The target is a putative steroid delta-isomerase from an unclassified Nitrospira.

Target sequence: MTSENVPAVVARYFSAIGEMDPDAWAACFAEQGTSYEPGSPTPLQGHAALRQFLAGVLGAFEKITMTQDHVFLSGNRVAVKFTGRGTGKNGRAVVFEGIDVFEINQEGKIQTMWGYWNPAAMMAQLQG

Starting nanobody, numbered sequentially along its chain: EVQLVESGGGLVQAGGSLRLSCVASGIDIELSTFAWYRQPPGNERDWVATIYGDSGDYADSVKGRFTVSRDNAKNTLYLQMNSLEPEDTATYYCWDLFFGIWGQGTLVTVSS

In silico complex, binder last:
């Protein structure tokens, strides 16, 4: 899938993960943007919380690649089915899938994101 | 199964120090990311610190006073708490980011 049919900020969101760059990832959100993630017991609000969360997730990986398998757009809402492929710090490969749903604001930033993925299943692959 | 067991809590005077431990089983702590949360009496759980790799991030209220570390051989995470204040009184919990698992908590009481 090419990025021509994906809002630029959403494409950047996924590429920042692949670059292992939590600051660039957080910058995709509005300053008061919110992310609802399965790996956080509370909503992530603001760039500091967002950056910290992704840094925590990326801590499990030596490298990671994100692929946007399907993208659905409706107005300012975007749903992306993705596949993540990574190598853990222990050298083991993992493949995981999920859906991220985005609300994009008038400035072209992510105002709200809802993540649907299974961190425990991903970690189980790394553990063996 | 993944389990987390906190220990090391107790009563300490203001200005003192305490070291909390979180022993993990069912996962190698090198593979995952862990956080410390605390629940003051009558309040919700607040984030305290996250440890990932050799790095840690801290809540503003504890930065400079608290330090996270790990001992991979013992599969144990630590929270070193220095310059304790009465406001640090809480039950402290260890949390695994990926498995979504809490420990049962260890109570820290800081007296004036």

Every structure and binding outcome here is a computed prediction, not a measurement.

## Step 1: Leu97Phe and Phe99Tyr

What happens with Leu97Phe and Phe99Tyr in the nanobody's CDR3 loop? Predicted binding is reduced relative to the parent, the best design so far. Leu97 lies against target Gly39, Phe53, Gly56 and Val57, while phenylalanine keeps only Phe53 and Val57. Tyr99 preserves the contacts with target Ala120 and Met123, so position 97 is the likelier cause, though neither substitution is isolated.

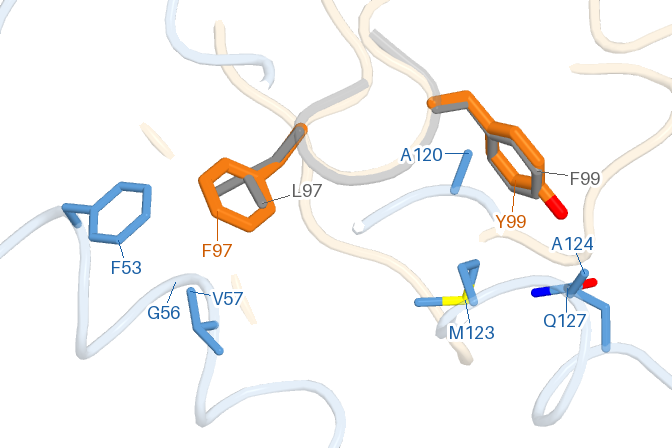
Leu97Phe and Phe99Tyr near target Phe53, Val57, Ala120 and Met123, with old side chains gray, new ones orange and target residues blue. In every panel, a dashed line is a polar contact in that particular model; the text counts only contacts that most of the models share.

## Step 2: Phe98Asn

How does Phe98Asn fare in the same loop? It comes out far behind in the prediction. Phe98 nestles among target Val57, Ala60, Pro119, Met122 and Met123, and shares a backbone hydrogen bond with Ala120. With asparagine, the nanobody cannot be placed reliably, probably because a small polar group cannot cover this hydrophobic patch.

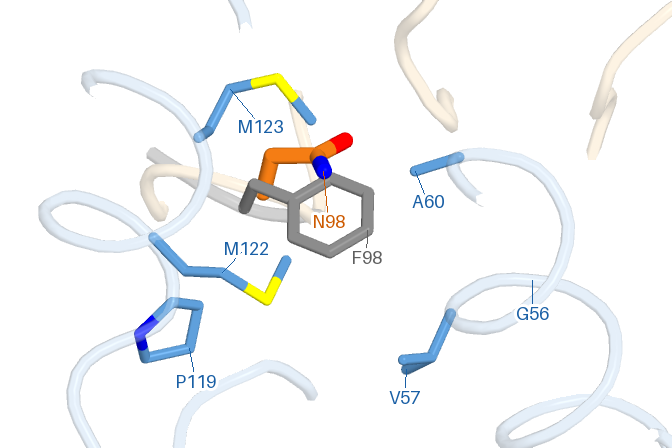
Phe98Asn overlaid on the parent's pose, among target Val57, Ala60, Pro119, Met122 and Met123.

## Step 3: Leu97Ser

What does Leu97Ser do next door? The predicted effect is strongly negative. Leucine's contacts around target Phe53 and Val57 give way to an uncertain binding mode, suggesting that this position needs nonpolar bulk.

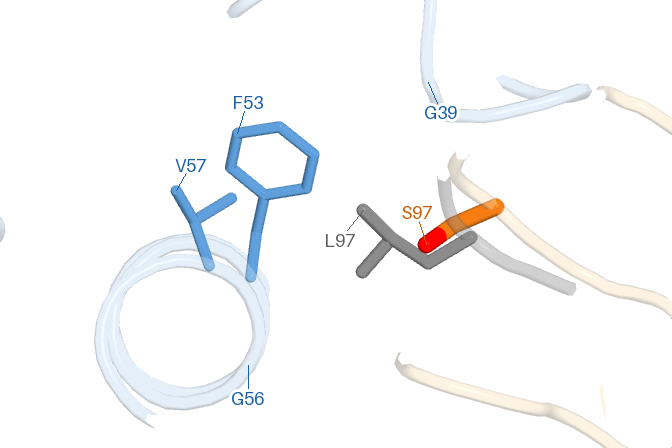
Leu97Ser beside target Gly39, Phe53, Gly56 and Val57.

## Step 4: Trp95Val

And Trp95Val, at the start of CDR3? Predicted binding is sharply reduced. Tryptophan rests against target Pro41, whereas the valine variant finds no dependable orientation. Aromatic rings stack well on proline, and valine is probably too small to stand in.

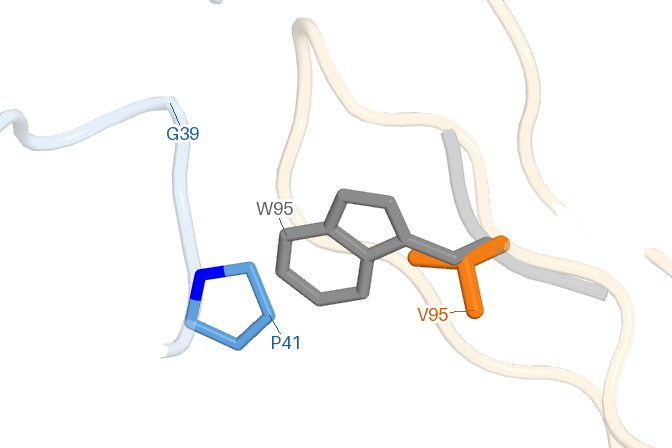
Trp95Val overlaid on the parent's pose, near target Gly39 and Pro41.

## Step 5: Gly26Ala and Leu31Phe

How does CDR1 respond to Gly26Ala with Leu31Phe? The pair is computed to be very unfavorable. Leu31 touches target Asn90 and Gln127, but phenylalanine keeps only Asn90, and position 26 loses its faint contact with Gln127. Letting go of that glutamine may contribute.

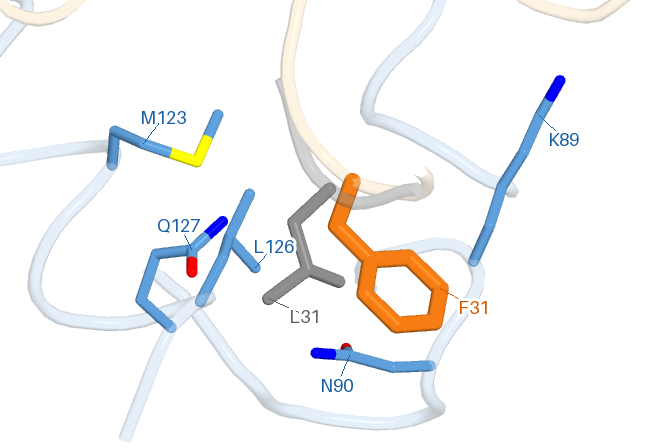
Leu31Phe near target Asn90, Leu126 and Gln127.

## Step 6: Thr50Gln and Leu97Ser

What if Thr50Gln in CDR2 accompanies Leu97Ser? This variant falls far behind in the prediction. Thr50 has no consistent partner in the parent, and the new complex is too uncertain to read. Removing Leu97 from beside target Phe53 could account for the result, as in step 3.

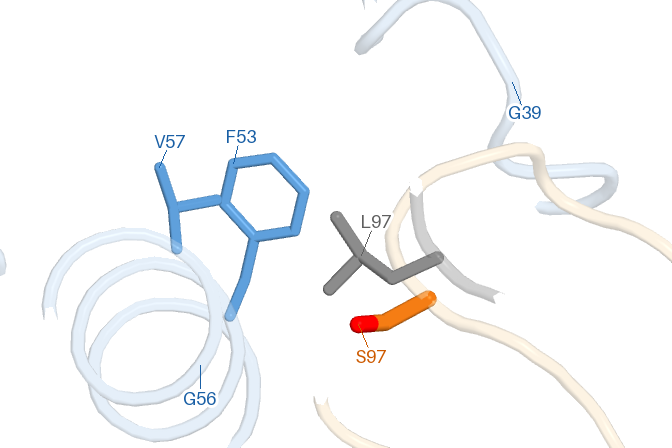
Leu97Ser with target Gly39, Phe53, Gly56 and Val57.

## Step 7: Asp57Tyr

What comes of Asp57Tyr in CDR2? The predicted effect is negative. Aspartate touches target Gln52, and tyrosine reaches Ala55 too, while the nanobody's Thr50 gains a hydrogen bond to Gln52. These added contacts do not explain the decline.

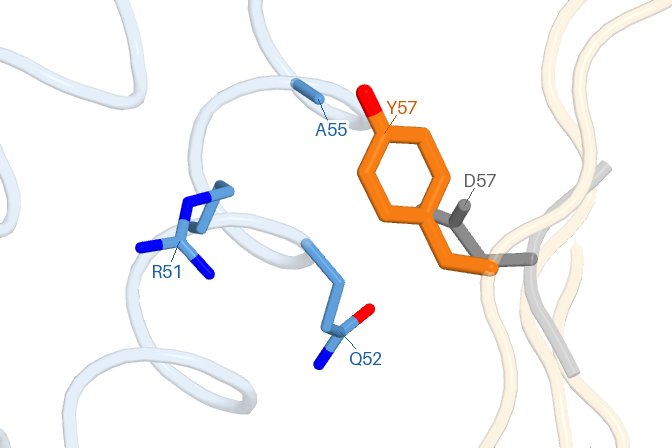
Asp57Tyr beside target Arg51, Gln52 and Ala55.

## Step 8: Asp28Glu and Ser32Thr

Do Asp28Glu and Ser32Thr, each adding a carbon to CDR1, make a difference? Predicted binding is greatly reduced. Position 28 goes from grazing target Gln127 to forming a backbone hydrogen bond with it, and position 32 still just brushes target Met123. Nothing in these contacts accounts for the drop.

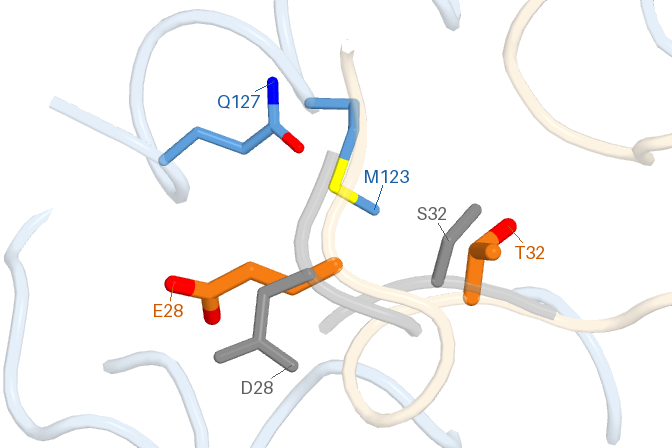
Asp28Glu and Ser32Thr near target Met123 and Gln127.

## Step 9: Tyr52Leu

Where does Tyr52Leu in CDR2 leave the design? Predicted binding is essentially unchanged, and the parent stays. Tyrosine lies along a target helix at Ala55 and Gly56, while leucine only skims Gly56. The aromatic ring appears dispensable.

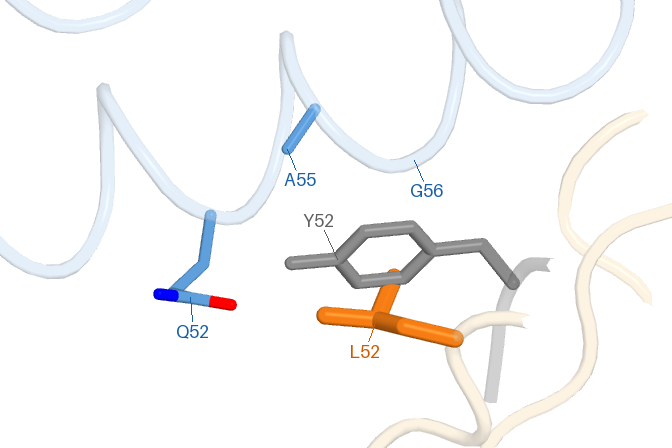
Tyr52Leu beside target Gln52, Ala55 and Gly56.

## Step 10: Gly100Thr

What follows when Gly100Thr adds a side chain to CDR3? Predicted binding is improved, making this the new parent. Glycine has no steady partner, but threonine lightly touches target Pro38, Gly39 and Pro119. The nanobody's Trp95 also settles against Gly39 and hydrogen-bonds to its backbone, so threonine may help by shaping the loop.

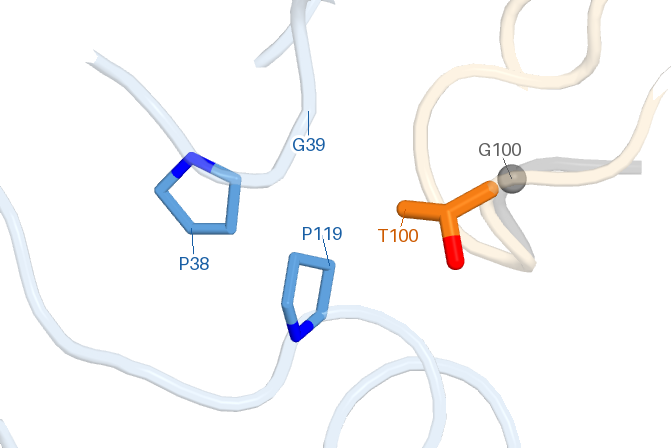
Gly100Thr near target Pro38, Gly39 and Pro119.

## Step 11: Asp28Ile and Thr50Ile

How do Asp28Ile in CDR1 and Thr50Ile in CDR2 fare together? They come out ahead in the prediction, and both are carried forward. Ile28 keeps the parent's backbone hydrogen bond to target Gln127 and adds close packing there. Position 50, previously without a stable contact, now grazes target Gln52 and Gly56. Extra nonpolar surface plausibly helps, though the credit cannot be divided.

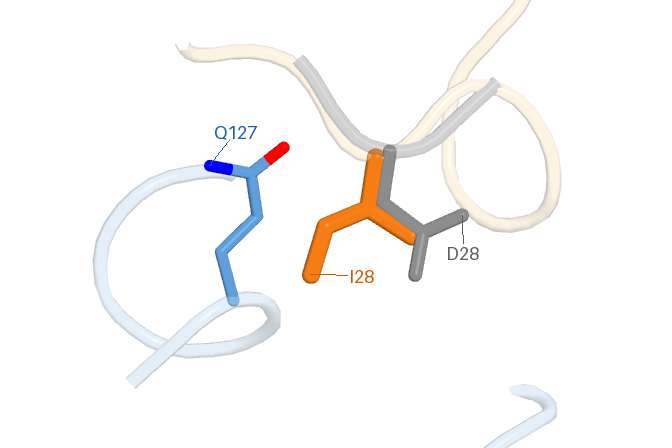
Asp28Ile beside target Gln127.

## Step 12: Ile28Asn and Thr33Glu

What about Ile28Asn with Thr33Glu in CDR1? The combination is computed to be highly unfavorable. In the parent, Ile28 holds target Gln127 and Thr33 hydrogen-bonds to the backbone of target Gly56. The variant has no trustworthy placement. A long, charged glutamate may fit poorly against the helix, but either substitution could be responsible.

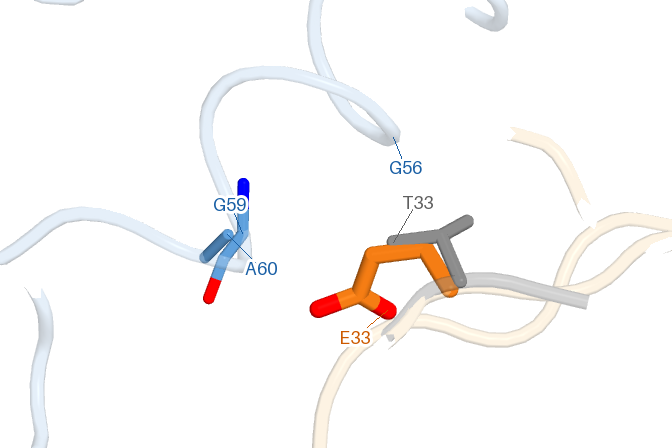
Thr33Glu near target Gly56, Gly59 and Ala60.

## Step 13: Tyr52Phe

Does removing a CDR2 hydroxyl with Tyr52Phe matter? The predicted effect is about neutral, so the parent is retained. Both rings cover target Ala55 and Gly56, suggesting that the hydroxyl adds little.

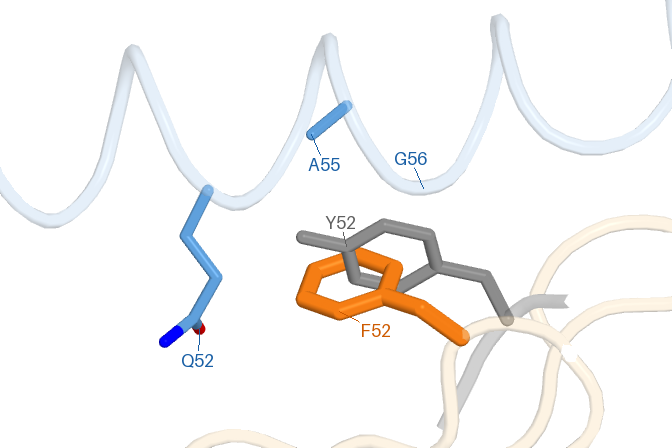
Tyr52Phe beside target Gln52, Ala55 and Gly56.

## Step 14: Leu97Arg

How does CDR3 take the charge of Leu97Arg? Predicted binding is reduced. Arginine keeps target Phe53 but loses Gly39, Gly56 and Val57, and the nanobody's Trp95 loses its hold on Gly39. A charged group seems ill suited to this largely nonpolar spot.

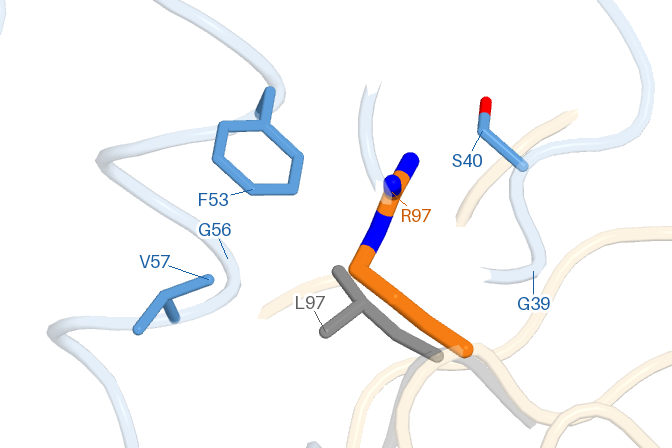
Leu97Arg among target Gly39, Phe53, Gly56 and Val57.

## Step 15: Tyr52Ile

What does Tyr52Ile bring to CDR2? The predicted effect is positive, and the substitution joins the parent. Isoleucine retains tyrosine's contacts with target Ala55 and Gly56. The nanobody's Ile50 now leans on target Gln52, while Asp57 loses its packing there and Leu97 slips off target Val57. Branching close to the backbone may suit this helix, though the mixed changes leave the cause uncertain.

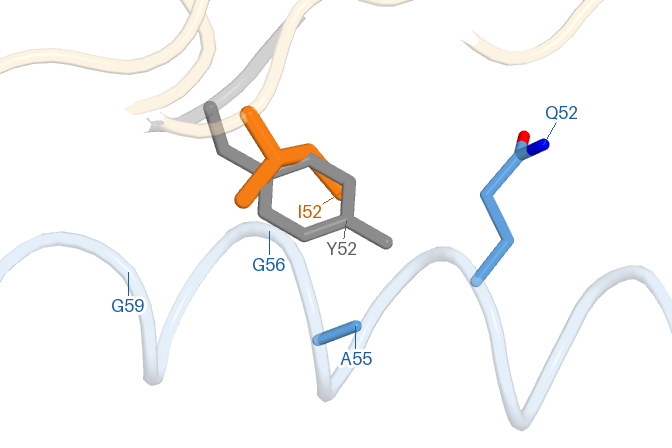
Tyr52Ile beside target Gln52, Ala55, Gly56 and Gly59.

## Step 16: Asp57Tyr and Leu97Gly

What results from Asp57Tyr in CDR2 plus Leu97Gly in CDR3? The pair lands far behind in the prediction. The parent's Asp57 hydrogen-bonds to target Gln52, and its Leu97 meets target Gly39, Phe53 and Gly56. The variant cannot be positioned with confidence. Losing leucine's bulk probably hurts, but Asp57Tyr alone is also unfavorable in step 7.

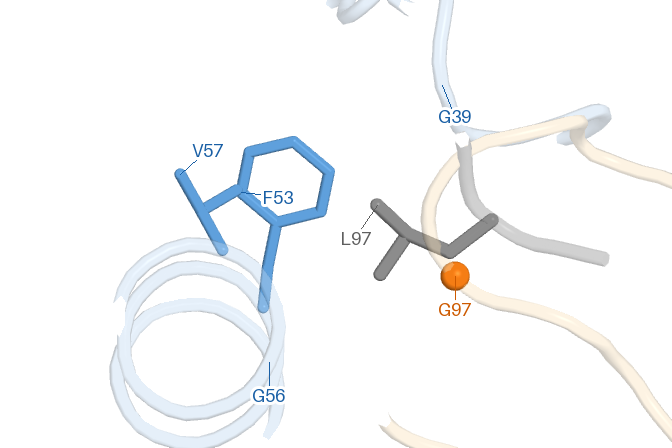
Leu97Gly near target Gly39, Phe53, Gly56 and Val57.

## Step 17: Phe99Ser

What is the effect of Phe99Ser in CDR3? It is computed to be unfavorable. Phenylalanine spans target Ala120, Met123 and Gln127, whereas serine scarcely reaches Ala120. The nanobody's Ile27 and Leu31 pick up contacts with Met123, apparently too little to replace the ring.

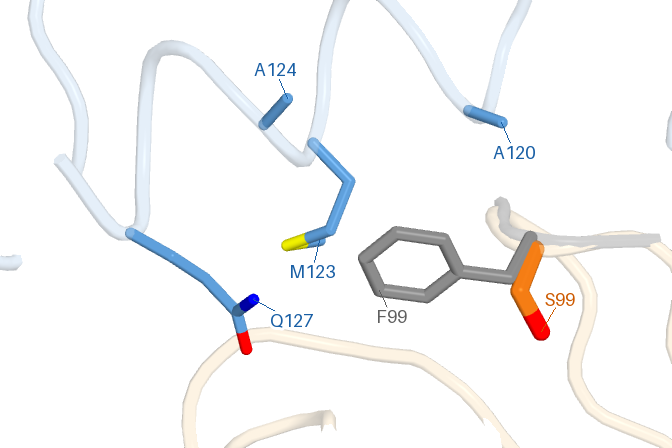
Phe99Ser beside target Ala120, Met123 and Gln127.

## Step 18: Ile27Thr and Thr33Ile

What if two CDR1 residues trade identities, as Ile27Thr and Thr33Ile? Predicted binding is much reduced. The parent's Ile27 only brushes target Gln127, while its Thr33 hydrogen-bonds to the backbone of target Gly56. No reliable complex emerges for the variant. The missing Thr33 hydroxyl is a plausible cause, but is not tested alone.

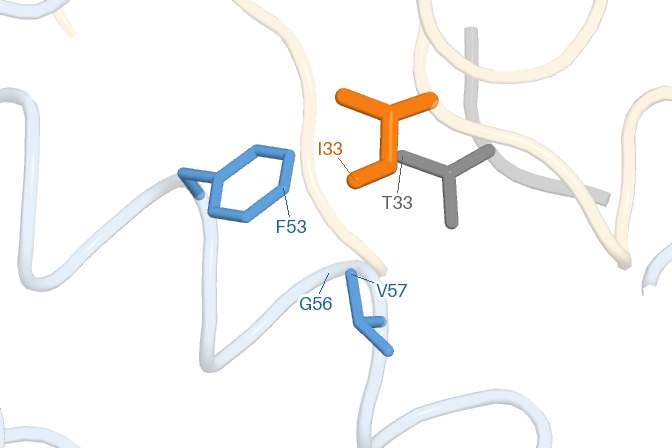
Thr33Ile near target Phe53, Gly56 and Val57.

## The resulting design

The best design comes from step 15 and carries Asp28Ile, Thr50Ile, Tyr52Ile and Gly100Thr. Its predicted binding is greatly improved over the start, and its interface is modelled with confidence.

Final sequence: EVQLVESGGGLVQAGGSLRLSCVASGIIIELSTFAWYRQPPGNERDWVAIIIGDSGDYADSVKGRFTVSRDNAKNTLYLQMNSLEPEDTATYYCWDLFFTIWGQGTLVTVSS

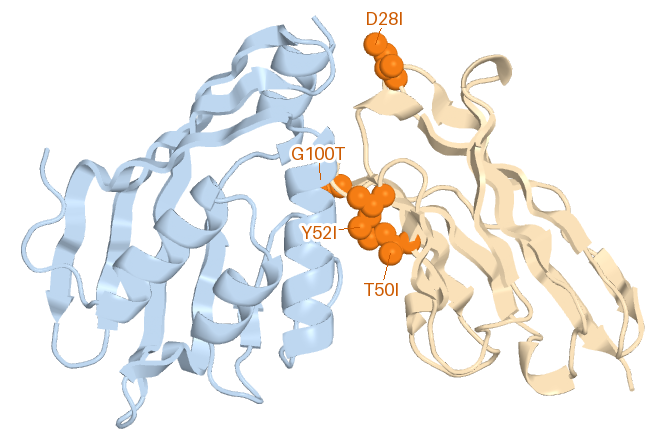
The final complex, with the target pale blue, the nanobody pale orange and the substituted side chains as orange spheres.

## What this target wants

The predictions favor a hydrophobic CDR3. Trp95 sits against target Gly39 and Pro41, Leu97 beside target Phe53, Phe98 between the target helices bearing Val57 and Met123, and Phe99 over target Ala120 and Met123. Smaller side chains fare worse at each of these positions, and leucine also beats arginine at 97.

Around this core, the predictions favor threonine at nanobody position 100, isoleucine at 52, and isoleucines at 28 and 50 as a pair. They prefer Asp57, which hydrogen-bonds to target Gln52, over tyrosine. Keeping the nanobody's Leu31 and Thr33 also looks prudent, although that evidence comes only from paired substitutions. The clearest thing to avoid is trading the core's nonpolar bulk for small or polar side chains.